Biochemist: The target is adaptor related protein complex 1 subunit sigma 1 from Clupeocephala, possibly just one domain of it. The binder is a nanobody, and both chains are numbered sequentially.

Target: MRFMLLFSRQGKLRLQKWYTATAERDKKKMVRELMQVVLARKPKMCSFLEWRDLKIVYKRYASLYFCCAVEEQDNELITLEVIHRFV

Starting nanobody: QVQLVESGGGLVQAGGSLRLSCAASERIDSFLLIGWFRQAPGKEREFVAAIDIEDDYPDYADSVKGRFTISRDNNKNTISLQMNSLKPEDTAVYYCAAFEVDPSSPFPILYVHWGQGTQVTVSS

Where is the site?

Structural biologist: Mostly on target strands carrying M4, L6, R14, L15, K17, Y61, L64 and F66, with loop residues R9, Y19, A62 and S63 and helical R85 alongside. All structures and outcomes here are computed, and none rests on experiment.

Biochemist: Mutations always refer to the nanobody, and each round is compared with the current lead, initially the starting design. What does L33A/Y111K do?

Structural biologist: In CDR1, L33 rests against target L64, while Y111 in CDR3 grazes target R85. The variant is a far poorer predicted binder. It has no reliable pose, so the contacts cannot explain why.

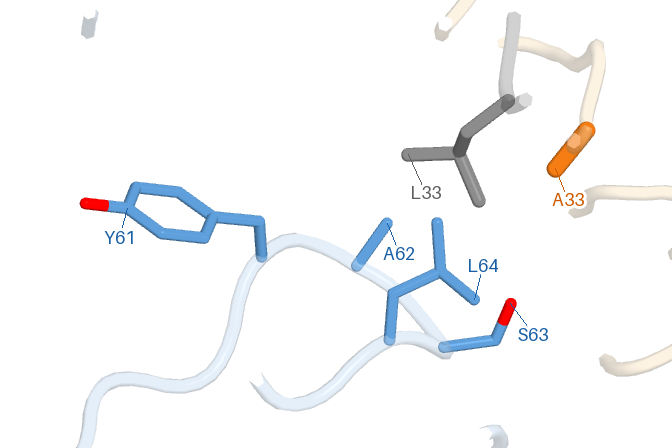
L33A near target Y61, A62, S63 and L64, with the old side chain gray, the new one orange and the target's residues blue. These views use one predicted model apiece and draw its polar contacts as dashes; the text goes by what most predictions agree on, which may be fewer bonds.

Biochemist: And L33F/D59E/S104F/Y111N?

Structural biologist: Besides L33 and Y111, this replaces CDR2's D59, which forms a salt bridge with target R9, and CDR3's S104, which brushes target K17. Computed binding goes down sharply. Again the placement is uncertain, and no single mutation can be blamed.

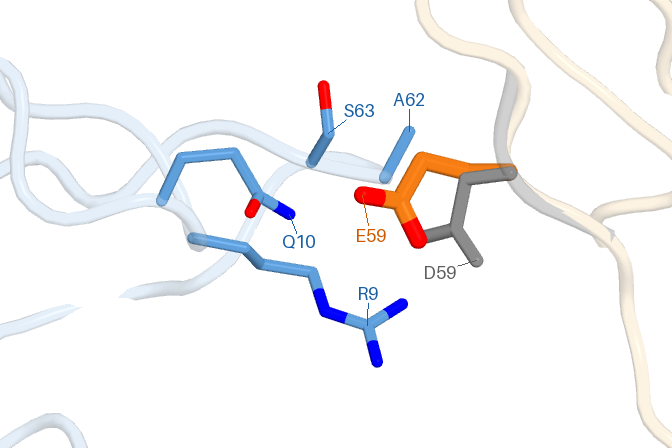
D59E, overlaid on the earlier pose, near target R9, Q10 and S63.

Biochemist: What about L110P?

Structural biologist: L110, in CDR3, lies against target Y61 and makes a backbone hydrogen bond with target R85. The mutation is predicted to be advantageous, and this becomes the current lead. Proline, lacking an amide hydrogen, gives up that bond but contacts both Y61 and F66. Nanobody I109 also reaches F66, and V112 reaches Y61. A rigid ring probably seats the loop well on these aromatics.

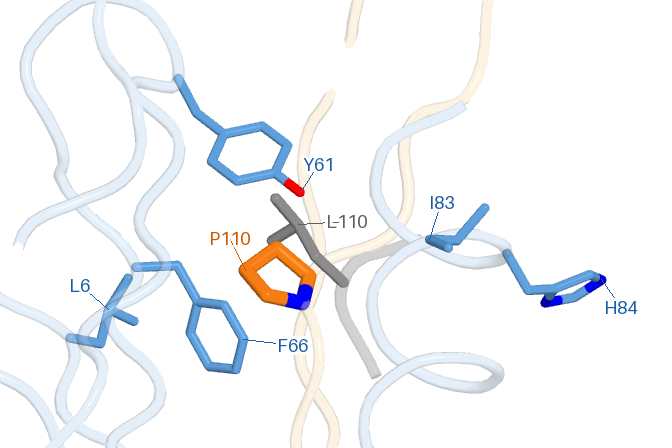
L110P near target L6, Y61 and F66.

Biochemist: How does A50M/V101L fare?

Structural biologist: A50 in CDR2 skims target A62, and V101 in CDR3 skims target L6. Computed binding is essentially unchanged, so the lead stays. The pose differs, with M50 on target L6 and L101 on target M4, apparently trading one hydrophobic fit for another.

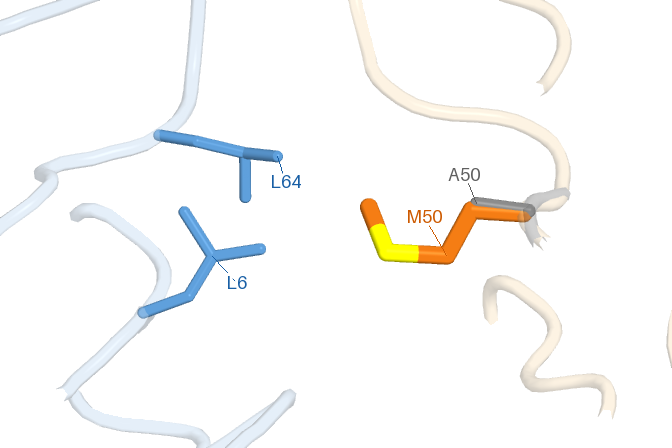
A50M near target L6 and L64, with the old binder overlaid on the new pose.

Biochemist: What happens with P106E/F107Y?

Structural biologist: Both are in CDR3. The P106 backbone hydrogen-bonds to target Y19, and F107 leans on target M4 and Y19. The pair outperforms in silico and is carried forward. The new residues keep those same contacts, and nanobody P103 loses its backbone bond to target K17, so the contacts leave the gain unexplained.

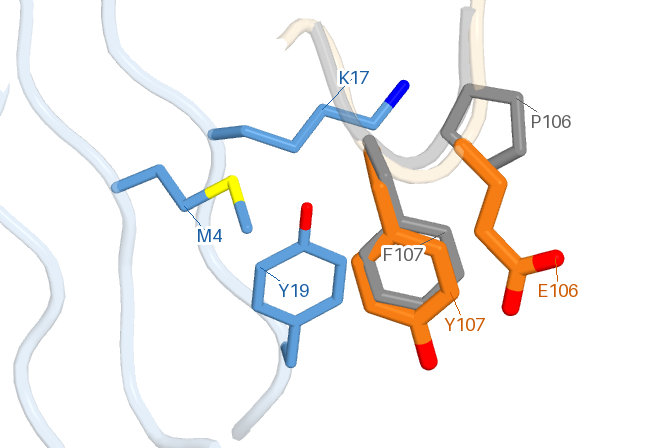
P106E and F107Y near target M4, K17 and Y19.

Biochemist: And D59K?

Structural biologist: D59 pairs with target R9 and touches target S63. Lysine makes a poorer predicted binder. It keeps the S63 contact but loses the salt bridge, and nanobody D55 loses its bridge to target K12. A positive charge probably suits this basic loop badly.

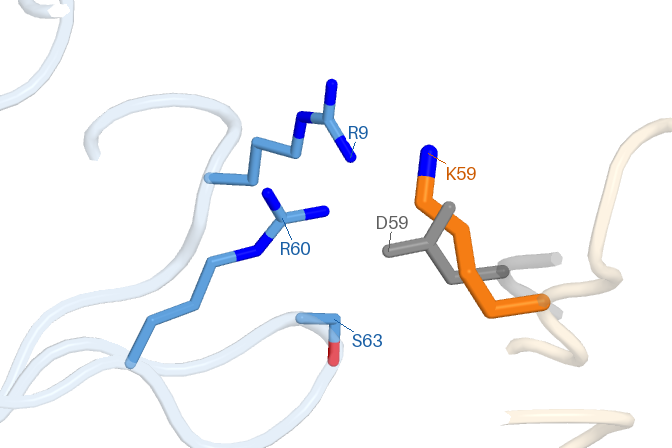
D59K near target R9, R60 and S63.

Biochemist: What about L32Y/P108L?

Structural biologist: CDR1's L32 covers target L6 and L64, and CDR3's P108 sits on target M4, L15 and K17. Computed binding goes down. Y32 keeps L6 and exchanges L64 for R14 and L15, while L108 adds target Q16 and F66. Nanobody D55's bridge to K12 disappears. The larger side chains touch more, but perhaps displace their neighbours.

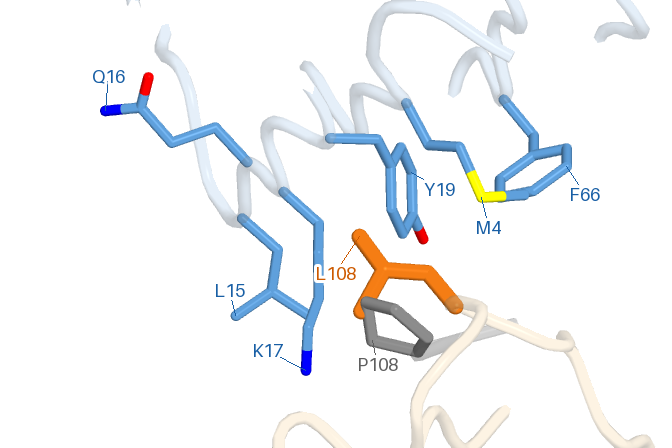
P108L near target M4, L15, Q16, K17 and F66.

Biochemist: How about I34V/E54Y/Y107F/P108L?

Structural biologist: I34 in CDR1 has no consistent partner, and E54 in CDR2 forms a salt bridge with target R14. Y107 and P108 share target M4. This set underperforms in silico. Y54 still touches R14 but cannot pair with its charge, while F107 adds target M1 and L108 adds Q16. The lost bridge may contribute, though it is not isolated.

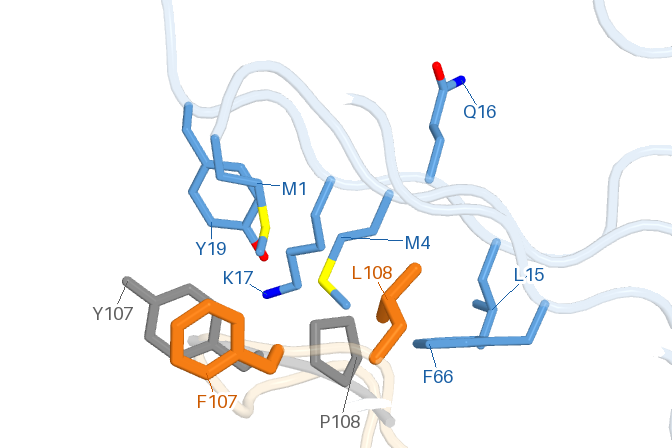
Y107F and P108L near target M1, M4, L15, Q16 and Y19.

Biochemist: What does L33R/E106R do?

Structural biologist: L33 now lies across target A62, S63 and L64, and the E106 backbone bonds to target Y19. The combination is predicted to be severely damaging. R33 hydrogen-bonds to S63 and still meets L64, and R106 keeps the backbone bond. Added positive charge may be unwelcome on a face bearing R9, R14 and K17.

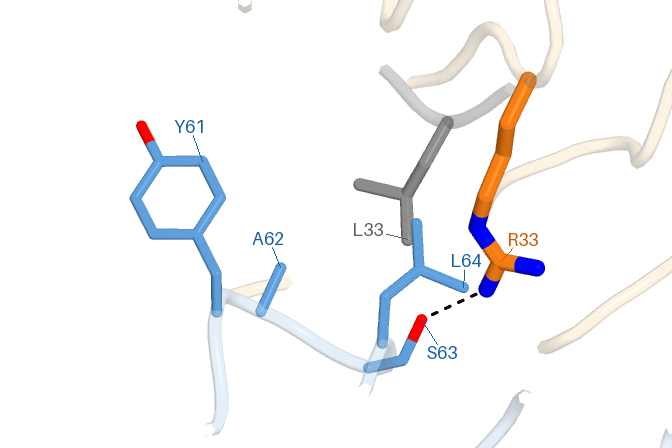
L33R near target A62, S63 and L64.

Biochemist: And L33S alone?

Structural biologist: It replaces that same leucine on target A62, S63 and L64. The change is predicted to be tolerated, without displacing the lead. Serine retains L64 and hydrogen-bonds to S63, which may offset the lost hydrophobic surface.

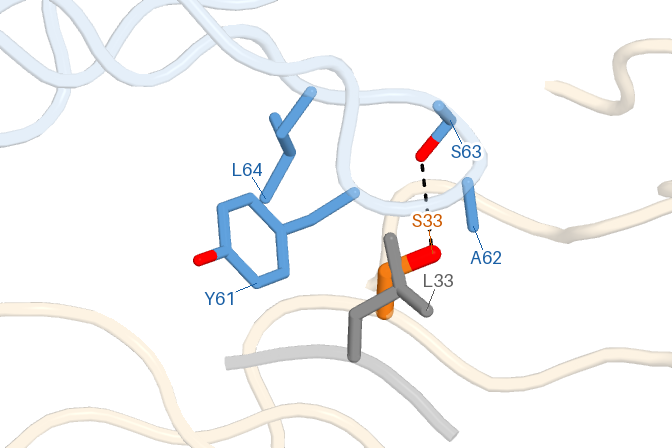
L33S near target A62, S63 and L64.

Biochemist: What about L33A/P108L?

Structural biologist: L33 spans target A62 to L64, and P108 touches target M4, L15 and K17. The result is a poorer predicted binder. Alanine keeps only L64, with no hydroxyl for S63. L108 gains target Q16 and F66, while nanobody I109 loses F66. Either mutation could be responsible.

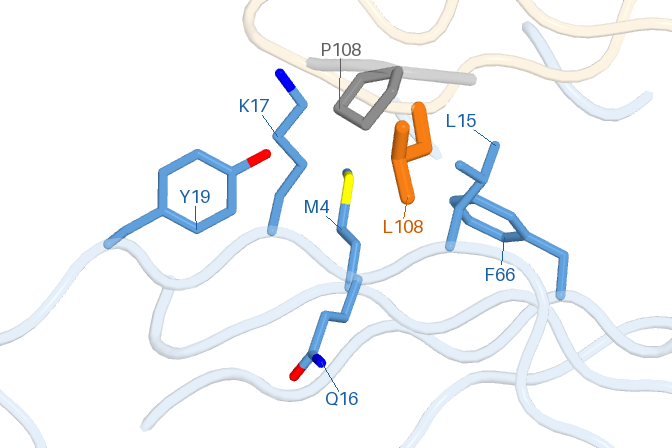
P108L near target M4, L15, Q16, K17 and F66.

Biochemist: How does V101F/Y107L fare?

Structural biologist: V101 contacts target L15, and Y107 contacts target M4 and Y19. Computed binding goes down steeply. The pose shifts, putting F101 on M4 and L107 on target I78, E81 and V82. Nanobody E54 loses its bridge to R14, and S105 its backbone bond to K17. Added bulk at 101 or the missing ring at 107 may unseat CDR3.

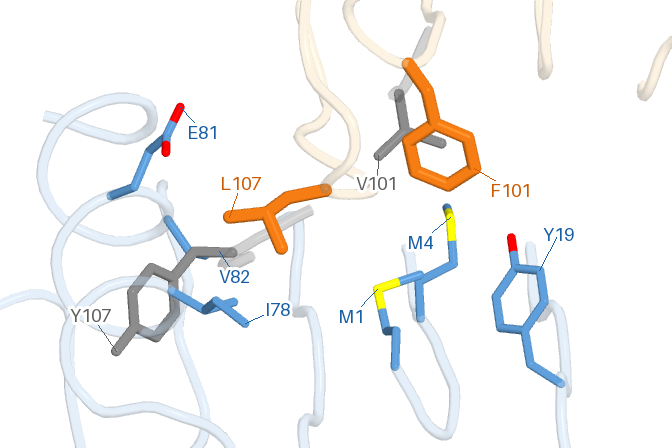
V101F and Y107L near target M4, I78, E81 and V82, with the old binder overlaid on the new pose.

Biochemist: And F99G/S105K?

Structural biologist: In CDR3, F99 presses on target Y61, and the S105 backbone bonds to target K17. The variant underperforms badly in silico. No dependable pose emerges, so I can only speculate that removing the ring or putting lysine beside lysine is costly.

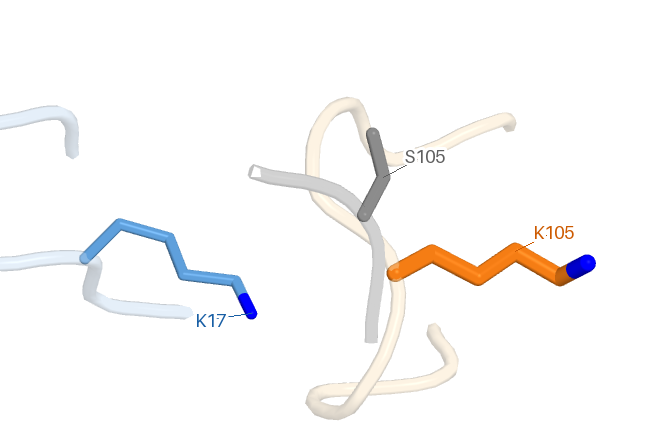
S105K near target K17.

Biochemist: What happens with E100R?

Structural biologist: E100, in CDR3, has no lasting contact with the target. Computed binding holds about level, and the lead stays. Arginine finds no partner either, suggesting that charge matters little at a position clear of the interface.

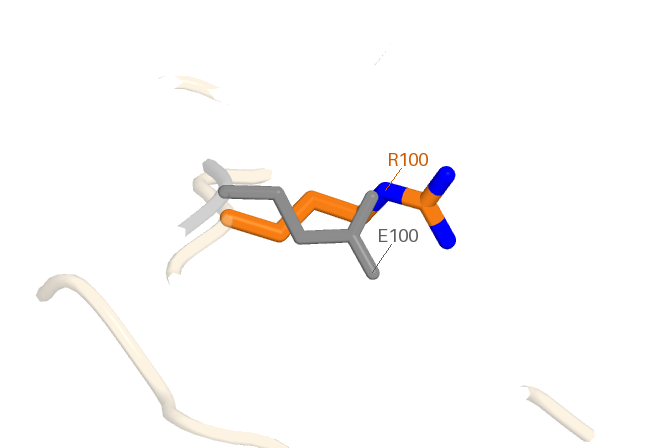
E100R, with no target residue close enough to draw.

Biochemist: How about L32W/Y107I?

Structural biologist: L32 rests on target L6 and L64, and Y107 on target M4 and Y19. The pair is predicted to be damaging. W32 contacts L6, R14 and L15 but leaves L64, and I107 keeps only M4. Losing the ring against Y19 is one plausible cause, and tryptophan's bulk is another.

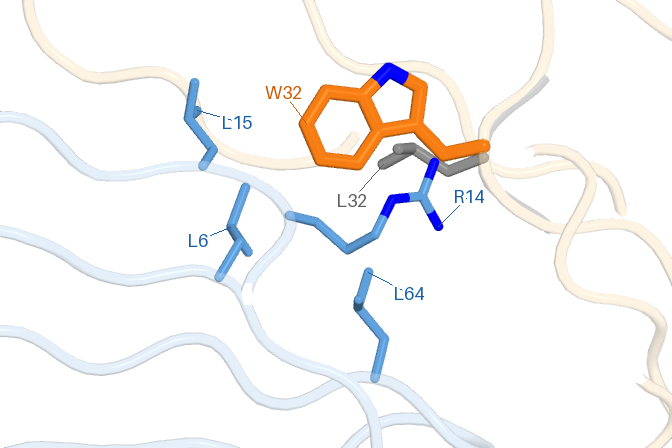
L32W near target L6, R14, L15 and L64.

Biochemist: What about D29S/L32Y/P103T/P108L?

Structural biologist: CDR1's D29 has no regular partner, and CDR3's P103 grazes target L15 and K17. L32 sits on L6 and L64, and P108 on M4, L15 and K17. This is a better predicted binder and becomes the current lead. Y32 adds target R14 while keeping L64, L108 adds F66, and the E106 backbone gains a bond to K17, although the E54–R14 and D55–K12 bridges go. S29 still has no partner, and T103 only brushes L15.

L32Y/P108L underperformed in silico on the same lead, so D29S, P103T or both make the difference. Perhaps removing the proline lets CDR3 accommodate the larger residues.

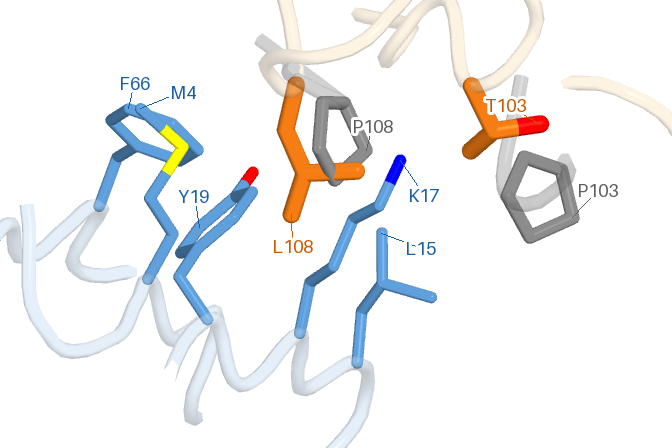
P103T and P108L near target M4, L15, K17 and F66.

Biochemist: And Y32W/D52H/V101A/I109D?

Structural biologist: Y32 touches target L6, R14 and L64, and CDR2's D52 forms a salt bridge with R14. V101 meets target L15, and I109 in CDR3 skims target R85. Computed binding goes down a long way. The pose is unresolved, so losing the acid beside R14 is only one candidate explanation.

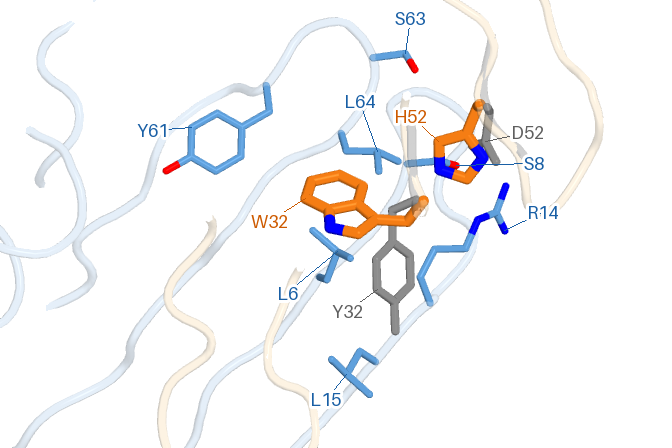
Y32W and D52H, overlaid on the earlier pose, near target L6, R14 and L64.

Biochemist: What does A50P/Y57W do?

Structural biologist: These CDR2 residues lightly touch target A62 and Q10, respectively. The pair is predicted to be neutral and is not kept. P50 settles against A62, W57 has no stable contact, and nanobody E54 regains its R14 bridge. Both positions seem peripheral.

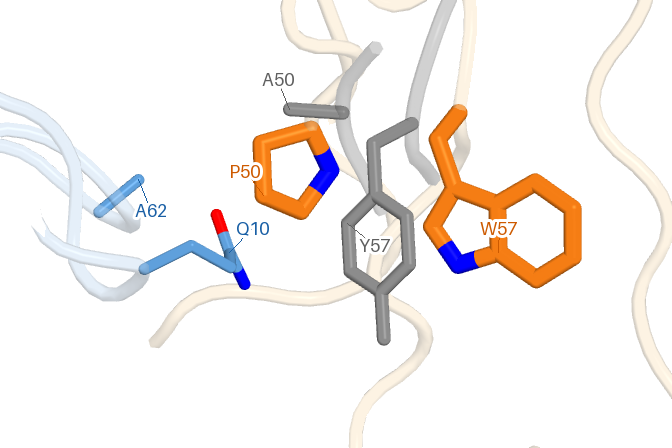
A50P and Y57W near target Q10 and A62.

Biochemist: And V112M?

Structural biologist: In the current lead, CDR3's V112 makes no sustained target contact. Computed binding hardly moves, so the lead stands. Methionine just reaches target F86, probably too lightly to matter. The E54–R14 bridge returns here too, without evident benefit.

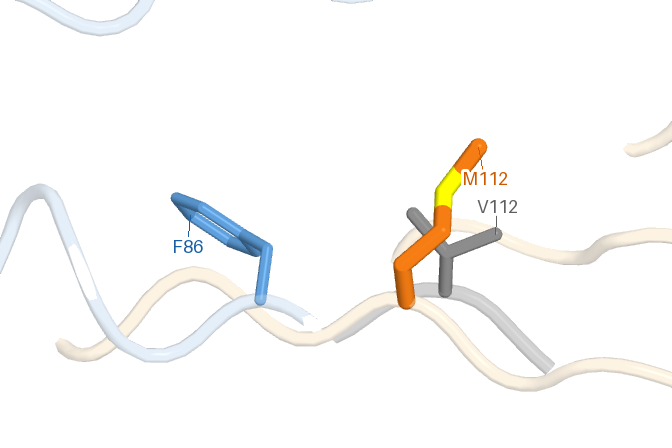
V112M near target F86.

Biochemist: Which design is best overall?

Structural biologist: The one carrying D29S/L32Y/P103T/P106E/F107Y/P108L/L110P. It is a far better predicted binder than the start, with moderate confidence in its modelled interface.

Final nanobody: QVQLVESGGGLVQAGGSLRLSCAASERISSFYLIGWFRQAPGKEREFVAAIDIEDDYPDYADSVKGRFTISRDNNKNTISLQMNSLKPEDTAVYYCAAFEVDTSSEYLIPYVHWGQGTQVTVSS

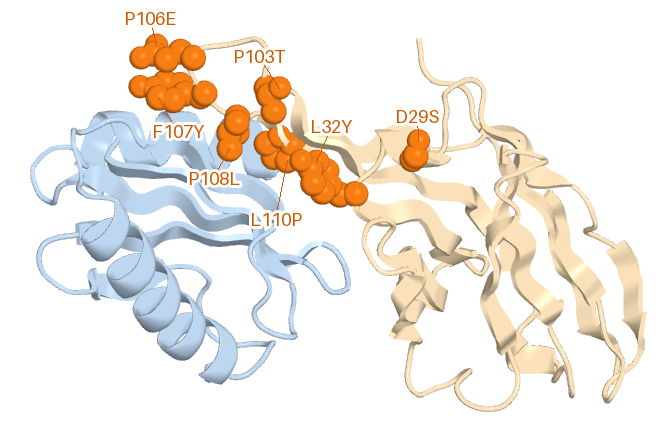
The final complex, with the target pale blue, the binder pale orange and side chains differing from the start as orange spheres.

Biochemist: So what does this target want from a binder?

Structural biologist: The predictions favor hydrophobic cover for the strands, with acids at the basic edge. In CDR3, that means proline at 110 on target Y61 and F66, an aromatic at 107 on M4 and Y19, F99 over L6, Y61 and L64, and a modest aliphatic residue at 101 on L15. The backbone at 105 and 106 bonds to target K17 and Y19.

In CDR1, position 33 takes leucine or serine beside target L64. Y32 and L108 extend the hydrophobic cover, but are favored only in the design that also has S29 and T103. In CDR2, D52 and D55 pair with target R14, and D59 with R9.

The clearest thing to avoid is lysine at 59. Less certainly, because they came in combinations, the predictions disfavor positive charge at 33, 105 or 106, tryptophan at 32, and losing the rings at 99 or 107.